The target was a fibrinogen C-terminal domain-containing protein from Paralvinella palmiformis, and the sequence used may represent just one of its domains. The site lay along an exposed β-strand near the N-terminus, together with neighboring strands, loops and a helix.

Target sequence: MSLPGGYSQVFCEVKTNGSKWMVLMRRMDGSVEFDKDWNDYKFGFGSLTGEFWSGNELIHKLTTDGRKYTLRVELESYDDEFIFAVYNNFWIGPESDNYRLHVSGFSADSTAGDSLAYHNNMMFTTRSHDNDMSKINCAVNYDAPWWFSNCHWVFLTGKYGNNLLEACGITWKNHWGYNKFARSAAMMIHPNT

The starting design was a 63-residue minibinder: MSEKLKQEIEELRNADPDVEVEVTEEEADDPDWGPYTEVIIIQRRKDKPEEVIKKKIIVILVN

Structure prediction before any mutation:
């Protein structure tokens, strides 16, 4: 019953009912560059008090610890619209499977459309690791890594800003399309009871 | 508390002279996450100390 060989510092958002949700990534002000490559996404980058990516290796270890996890994605637009999506099953594969995304159990309580299902079963793609379903490297084309297919309906690691080219920003297609972007985004998890 | 997190808190204290940063550390046990150290970071405006601008909770899980 040994825990993993290291400890990790994580940010937890405390909900009004007192539950703690471990935040896996956060966008809020554009202070951190998200156009990084495989090892940066593997080990994580940024600041827990600001913008960050927690690391694909940590996310894999946490989401495969024998429990099932709910994923909650929260976004806010530049005109102050808040939306969220909830998936009652979330995990990512090991590095040997390119941190493949597994999501299911989209909750009807969500106010965002089910855009992340498009990315289910996709491997993680970076500039140096082209694992997408496209003829092009989507991470090169859109200037950040993600679980690309051909290429994306969701892009939480996209460019930060409001005046961006179509689909290049922080995107949730089944609510805002490709021309309306988030000014804040977070992915967070909680174990299922 | 790690040296990286200590440095991040110091940077936060120095970022805005009109904002005060209060930091507390607590050990706790969460029914879902197990034992942890909780670092609570509260930011307030100096001219409105009754109003919390931000509250952040950083959790350090045991290895």
């Amino acid at each position: 019953m040994s825990l993993p060989g290291g400890y990790s510092q994580v940010f937890c958002e405390v909900k009004t009912n007192g539950s703690k949700w471990m935040v896996l990534m956060r966008r809020m002000d554009g202070s951190v560059e998200f156009d990084k490559d495989w090892n940066d996404y593997k080990f994580g980058f940024g600041s827990l008090t600001g913008e960050f990516w927690s690391g694909n290796e940590l996310i894999h270890k946490l989401t495969t610890d024998g429990r099932k996890y709910t994923l909650r994605v929260e976004l806010e637009s530049y005109d102050d619209e808040f939306i969220f999506a909830v998936y009652n099953n979330f995990w990512i594969g090991p590095e040997s499977d390119n941190y493949r995304l597994h999501v299911s159990g989209f909750s009807a309580d969500s106010t965002a459309g089910d855009s992340l299902a498009y990315h289910n079963n996709m491997m993680f793609t970076t500039r140096s690791h082209d694992n997408d379903m496209s003829k092009i490297n989507c991470a090169v084309n859109y200037d950040a890594p993600w679980w690309f297919s051909n290429c994306h309906w969701v892009f939480l690691t996209g460019k930060y800003g409001n005046n961006l080219l179509e689909a290049c920003g922080i995107t949730w297609k089944n609510h805002w399309g490709y021309n309306k972007f988030a000014r804040s985004a977070a992915m967070m998890i909680h174990p299922n009871t | 508390m790690s040296e990286k997190l200590k440095q991040e808190i110091e940077e936060l204290r120095n970022a805005d002279p009109d904002v005060e940063v209060e930091v507390t550390e607590e050990e706790a046990d969460d029914p879902d996450w197990g034992p942890y150290t909780e670092v609570i970071i509260i930011q307030r405006r100096k001219d409105k100390p009754e109003e919390v601008i931000k509250k952040k909770i950083i959790v350090i899980l045991v290895n």

Its third strand paired with the backbone of target Val10 and Cys12, its first helix lay beside target Ser47 and Leu48, and a loop reached toward target His190 and Pro191. Each variant was built on the running best and compared with it. All structures and binding outcomes here are computational predictions, not measurements, and only experiments could confirm them.

The first variant combined Lys56→Arg and Leu61→Val, both in the binder's third strand, and ranked about level with the start. Val61 formed a backbone hydrogen bond with target Ser8, which leucine had only grazed. Arg56 kept lysine's contacts with target Phe11 and Thr49 but brought its positive charge near target Arg26, possibly offsetting any benefit. Neither replacement was kept.

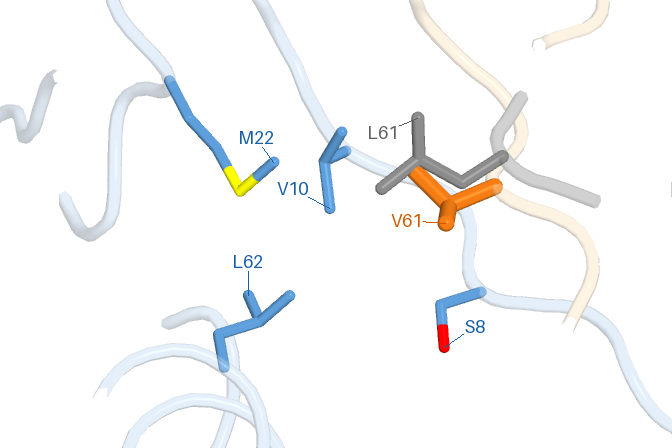
Leu61→Val near target Ser8, Val10, Met22 and Leu62, with the old side chain in gray, the new one in orange and target residues in blue. Throughout, dashed lines are the polar contacts of just the one model drawn; the text follows the consensus of the predictions, so the two can differ.

Glu8→Arg in the first helix, with Glu38→Lys in the second strand, was predicted to impair binding. Glu8 had hydrogen-bonded to target Ser47 and the Leu48 backbone, while Glu38 had lain at the fringe of target Lys20. The variant could not be placed reliably on the target, so its contacts were unknown, although reversing either charge could have been unfavorable. It was discarded.

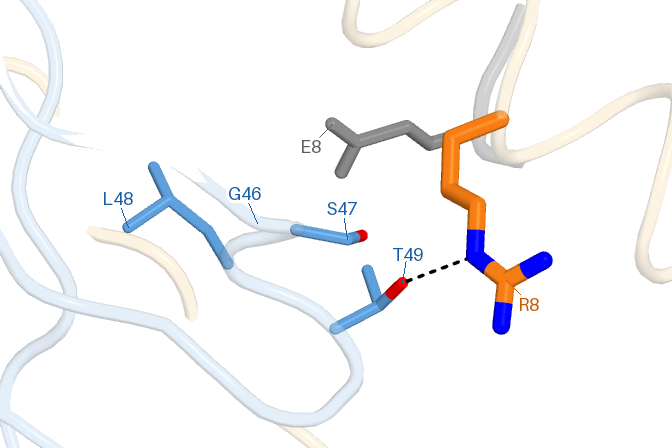
Glu8→Arg beside target Gly46, Ser47, Leu48 and Thr49.

Pairing Glu8→Arg with Leu61→Ile also ranked lower than the start and was dropped. Again, no dependable model of the complex emerged. The shared arginine was the natural suspect, since it cannot accept hydrogen bonds as glutamate does, but it was never tested alone.

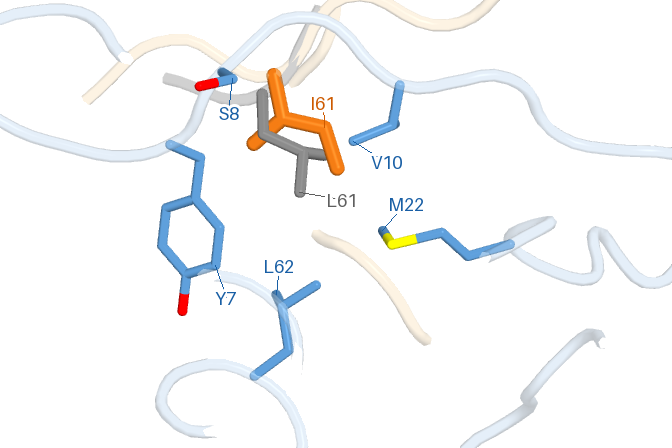
Leu61→Ile near target Tyr7, Ser8, Val10, Met22 and Leu62.

Asp32→Ala in the binder's loop and Val59→Ile in its third strand left predicted affinity essentially unchanged. Ala32 gave up aspartate's hydrogen bond to target His190 but preserved the backbone bond to target Arg67, suggesting that the acidic side chain mattered little. Ile59 reproduced valine's contacts with target Val10 and Cys12. The start remained the running best.

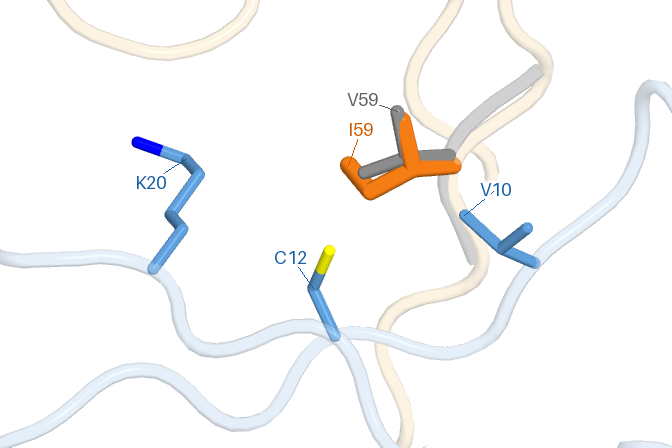
Val59→Ile beside target Val10, Cys12 and Lys20.

Val59→Met and Val62→Tyr, both in the third strand, produced a large predicted gain. Met59 retained the backbone bond to target Val10, and its longer, flexible side chain reached across Cys12 to target Lys20 and Met22. Tyr62 rested against target Tyr7, which valine had scarcely reached. Binder Ile57 and Ile58 also gained packing, against target Cys12 and Phe11 respectively. Fuller nonpolar burial along the strand probably explained the gain, though the credit could not be divided. This became the running best.

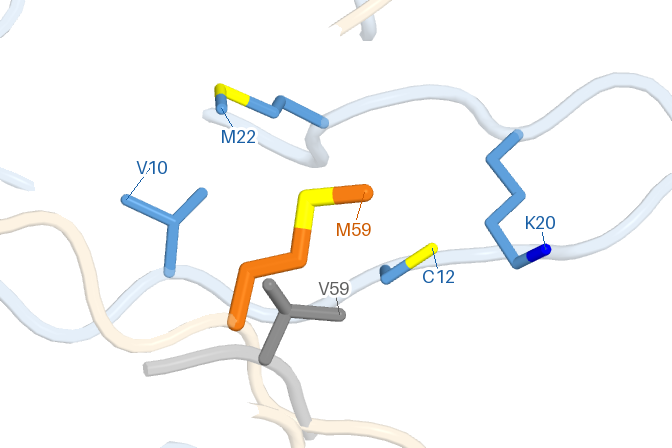
Val59→Met among target Val10, Cys12, Lys20 and Met22.

Met1→Gln at the binder's N-terminus, together with Glu8→Asn, was expected to hurt binding. Gln1 made a backbone hydrogen bond to target Gln9, but binder Ser2 lost its own. The shorter, neutral Asn8 still bonded to target Ser47 but no longer to Thr49 or the Leu48 backbone, and binder Lys4 lost its bond to target Gly46. The helix seemed less well anchored, and the pair was rejected.

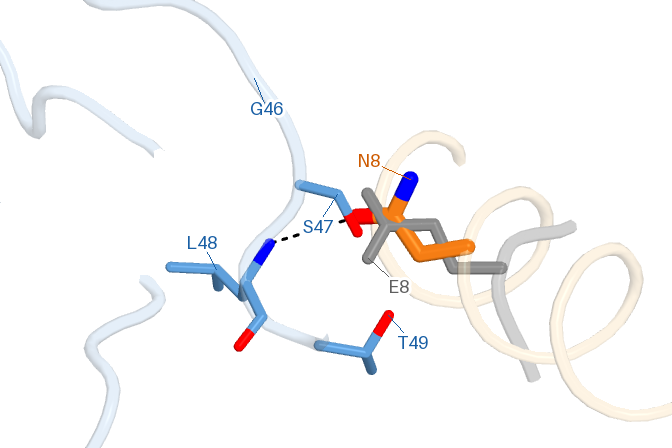
Glu8→Asn beside target Gly46, Ser47, Leu48 and Thr49.

Trp33→Phe in the loop and Met59→Ile led to a large predicted loss, so neither was retained. Trp33 had nestled among target Met22, Tyr69, Ile189 and Pro191 while hydrogen-bonding to the Lys20 backbone. Phenylalanine is smaller and lacks the ring NH for that bond, and isoleucine lacks methionine's reach. Either could have contributed, but the binder's placement was too uncertain to show how.

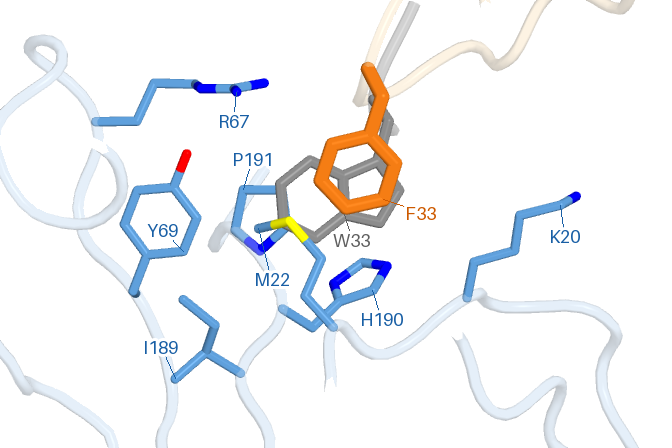
Trp33→Phe among target Lys20, Met22, Arg67, Tyr69, Ile189, His190 and Pro191.

With Lys56→Gln and Met59→Lys, predicted affinity decreased. Gln56 hydrogen-bonded to the backbone of target Thr49 but lost contact with Phe11. Lys59 maintained the strand pairing, yet no longer touched target Met22 and placed a positive residue against target Lys20. A charged tip probably suited this largely nonpolar patch poorly. The running best was unchanged.

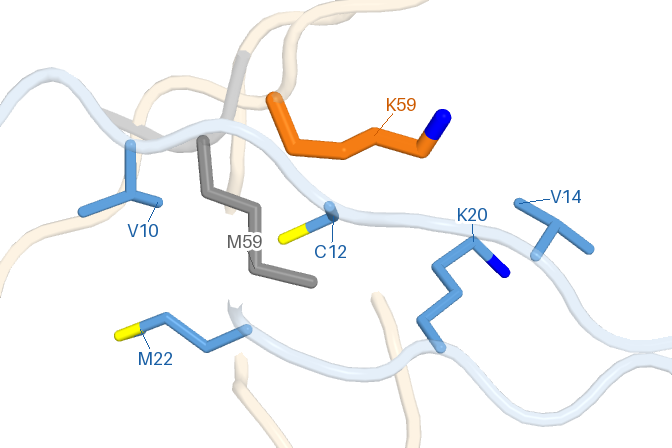
Met59→Lys near target Val10, Cys12, Val14, Lys20 and Met22.

The variant carrying Met59→Phe and the C-terminal Asn63→Ser ranked far lower and was set aside. Ser63 kept the backbone pairing with target Gly6, exchanging asparagine's packing there for a hydrogen bond. Phe59 touched target Cys12 and Lys20 but missed Met22, and binder Ile58 lost contact with target Phe11. A rigid ring may have fitted badly where methionine could bend, which would mean that hydrophobicity alone was insufficient.

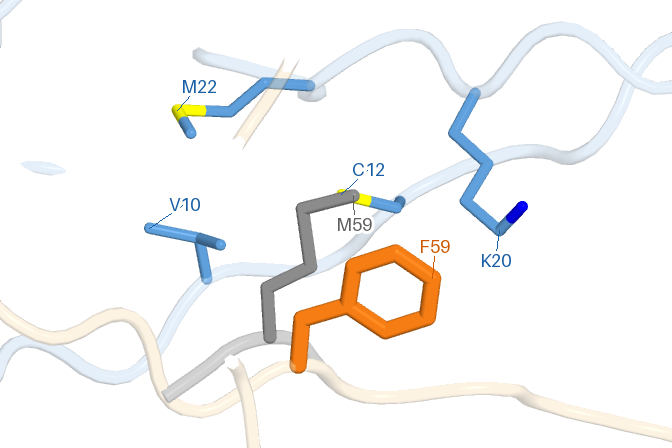
Met59→Phe beside target Val10, Cys12, Lys20 and Met22.

Ala28→Val in the first strand, combined with Leu61→Ile, was predicted to improve binding. Position 28 had no lasting target contact before or after. Ile61 kept the backbone bond to target Ser8 and the contact with Met22, and now packed against Ser8 too. Binder Glu38 formed a salt bridge with target Lys20, although the helix lost some contacts. Both new residues are β-branched and favor strands, so they may have steadied the binder's sheet. Both were carried forward, and the result pointed further toward Arg8 as the problem in the earlier Ile61 variant.

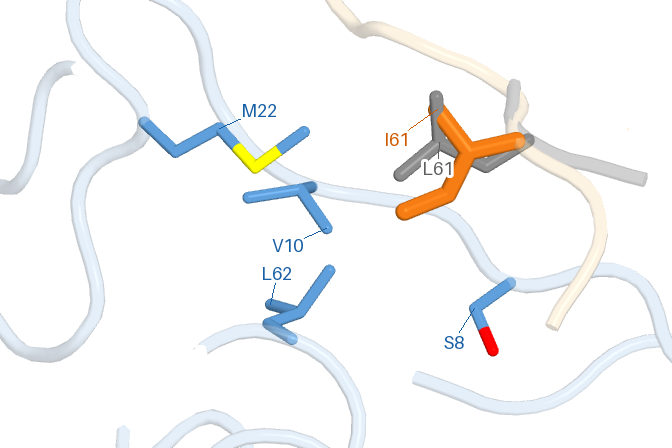
Leu61→Ile beside target Ser8, Val10, Met22 and Leu62.

Gln7→Lys in the helix and Lys56→Gln made no appreciable difference to predicted binding and were not adopted. Neither residue at position 7 engaged the target consistently. Gln56 lay against target Phe11 and Thr49 as lysine had, adding a hydrogen bond to the Thr49 backbone. Position 56 apparently did not need a charge, making Lys59 the likelier cause of the earlier loss with Gln56.

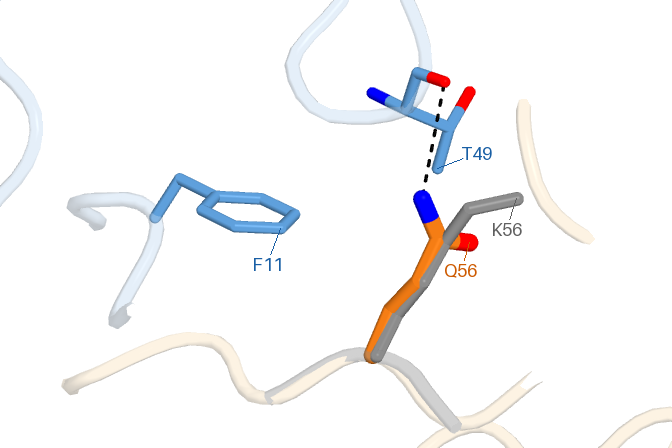
Lys56→Gln beside target Phe11 and Thr49.

When Lys56→Ile was combined with Met59→Ser, predicted affinity decreased sharply. Ile56 preserved the contacts with target Phe11 and Thr49. Ser59, however, kept only its backbone bond to target Val10, leaving Cys12 and Met22 without its packing, while binder Ile58 lost its hold on target Gln9 and Phe11. Strand pairing without side-chain burial appeared inadequate, and the variant was abandoned.

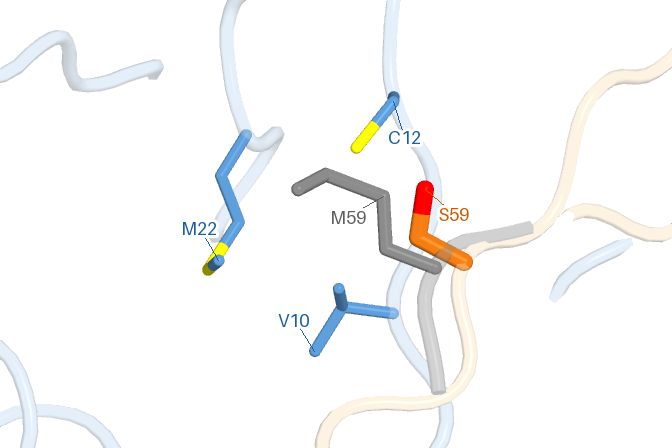
Met59→Ser near target Val10, Cys12 and Met22.

Ser2→Arg near the binder's N-terminus, with Glu38→Met, was predicted to impair binding severely. Arg2 leaned on target Tyr7 but gave up serine's hydrogen bonds to target Gln9. Uncharged Met38 could not sustain the salt bridge to target Lys20, and binder Tyr36 also lost its bond to that lysine. A new salt bridge from binder Asp30 to Lys20 apparently did not compensate. The running best stayed in place.

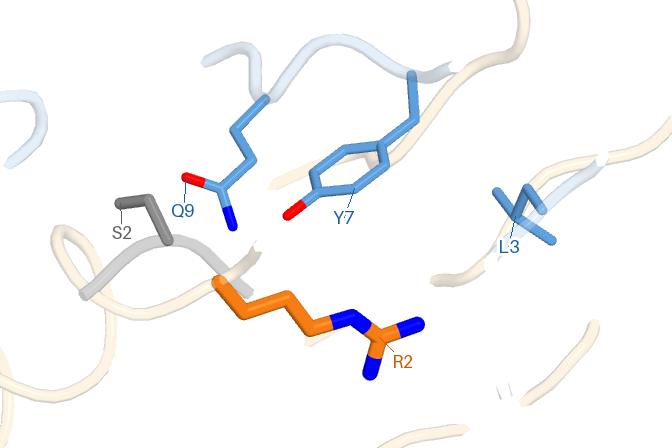
Ser2→Arg near target Leu3, Tyr7 and Gln9.

Leu12→Phe in the helix and Ile40→Thr in the second strand gave a predicted gain, becoming the new running best. Leu12 had made no persistent target contact in the preceding design, whereas the larger phenylalanine ring settled against target Thr49. Binder Glu8 lost its packing against target Ser47 but kept its hydrogen bonds. The added nonpolar contact was a plausible explanation, though Thr40, which like isoleucine stayed off the interface, might have acted through the binder's fold.

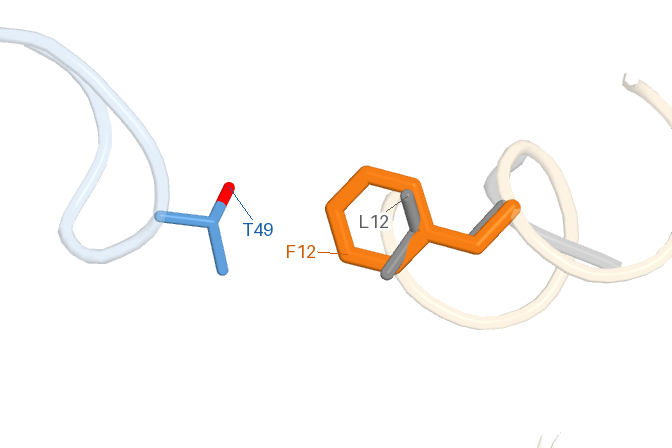
Leu12→Phe beside target Thr49.

Glu38→Ala and the third-strand replacement Ile58→Ser were expected to hurt binding considerably. Ala38 removed the salt bridge to target Lys20, and the bond from binder Tyr36 disappeared as well. Ser58 traded isoleucine's packing against target Gln9, Phe11 and Leu48 for a hydrogen bond to Gln9, probably poor compensation on so nonpolar a surface. Binder Met59 also lost contact with target Met22. These effects could not be separated, and both replacements were discarded.

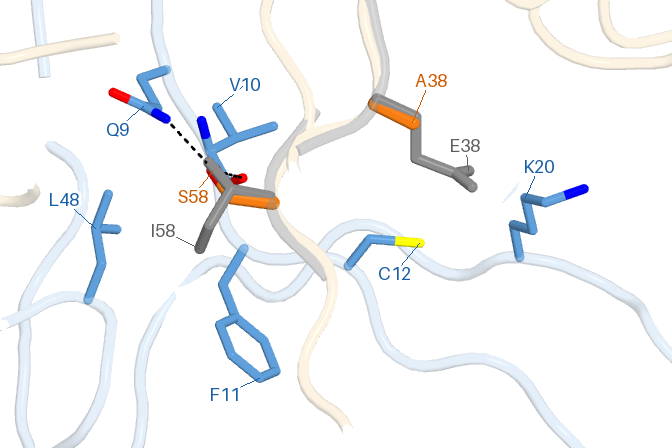
Ile58→Ser and Glu38→Ala with target Gln9, Val10, Phe11, Cys12, Lys20 and Leu48.

Asp32→Tyr with Tyr62→Phe ranked about the same as the running best and did not displace it. Tyr32 lost the hydrogen bond to target His190 but spread over His190, Pro191 and Thr193, keeping the backbone bond to Arg67. Phe62 matched tyrosine's packing against target Gly6 and Tyr7, suggesting that the hydroxyl was dispensable.

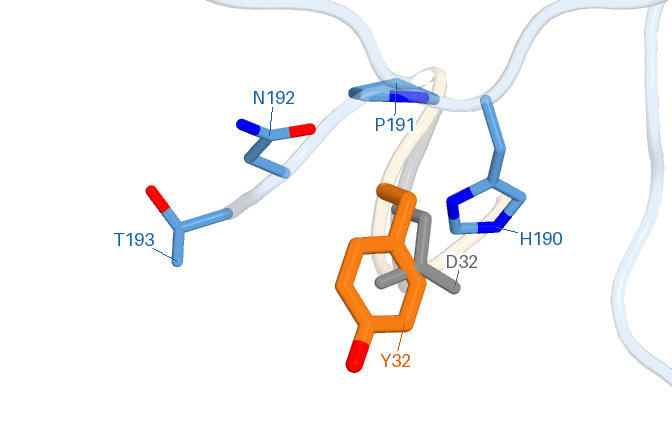
Asp32→Tyr beside target His190, Pro191, Asn192 and Thr193.

Glu8→Ala with Asp32→Phe brought a large predicted loss and was not kept. Phe32 made the same contacts as the tolerated tyrosine, so suspicion fell mainly on Ala8. It could not hydrogen-bond to target Ser47 or Thr49, and the bonds from binder Lys4 to target Gly46 and from the Ser2 backbone to target Gln9 vanished too, as they had with Asn8.

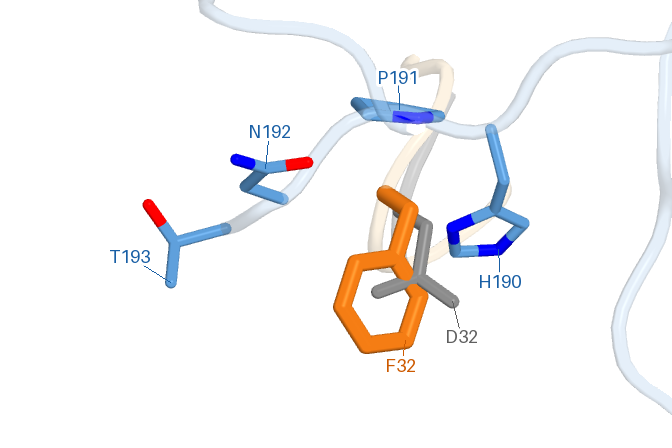
Asp32→Phe beside target His190, Pro191, Asn192 and Thr193.

The best design overall carried Leu12→Phe, Ala28→Val, Ile40→Thr, Val59→Met, Leu61→Ile and Val62→Tyr. It ranked far higher than the start, with a confidently modelled interface.

Final sequence: MSEKLKQEIEEFRNADPDVEVEVTEEEVDDPDWGPYTEVTIIQRRKDKPEEVIKKKIIMIIYN

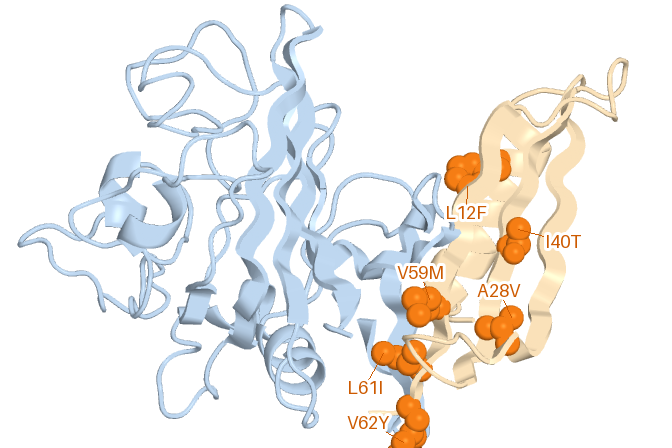
The final complex, with the target in pale blue, the binder in pale orange and side chains that differ from the start as orange spheres.

For this target, the predictions favored a binder strand that paired through positions 57, 59, 61 and 63 with target Cys12, Val10, Ser8 and Gly6, supported by well-fitted nonpolar side chains. The preferred set had Ile58 against target Phe11 and Leu48, flexible Met59 reaching target Met22, Ile61 beside target Ser8, and an aromatic ring at 62 against target Tyr7. Around that strand, the best-ranked design used Trp33 in the pocket by target Tyr69 and Ile189, Phe12 on target Thr49, and polar anchors: Ser2 to target Gln9, Glu8 to target Ser47 and Thr49, and Tyr36 and Glu38 to target Lys20. Binder positions 32 and 56 appeared tolerant of varied side chains. Because replacements always came in pairs, individual preferences remained inferences, but the predictions argued against small polar residues at 58 or 59, a charge or rigid ring at 59, arginine at 2, shrinking Trp33, and removing the acids at 8 and 38.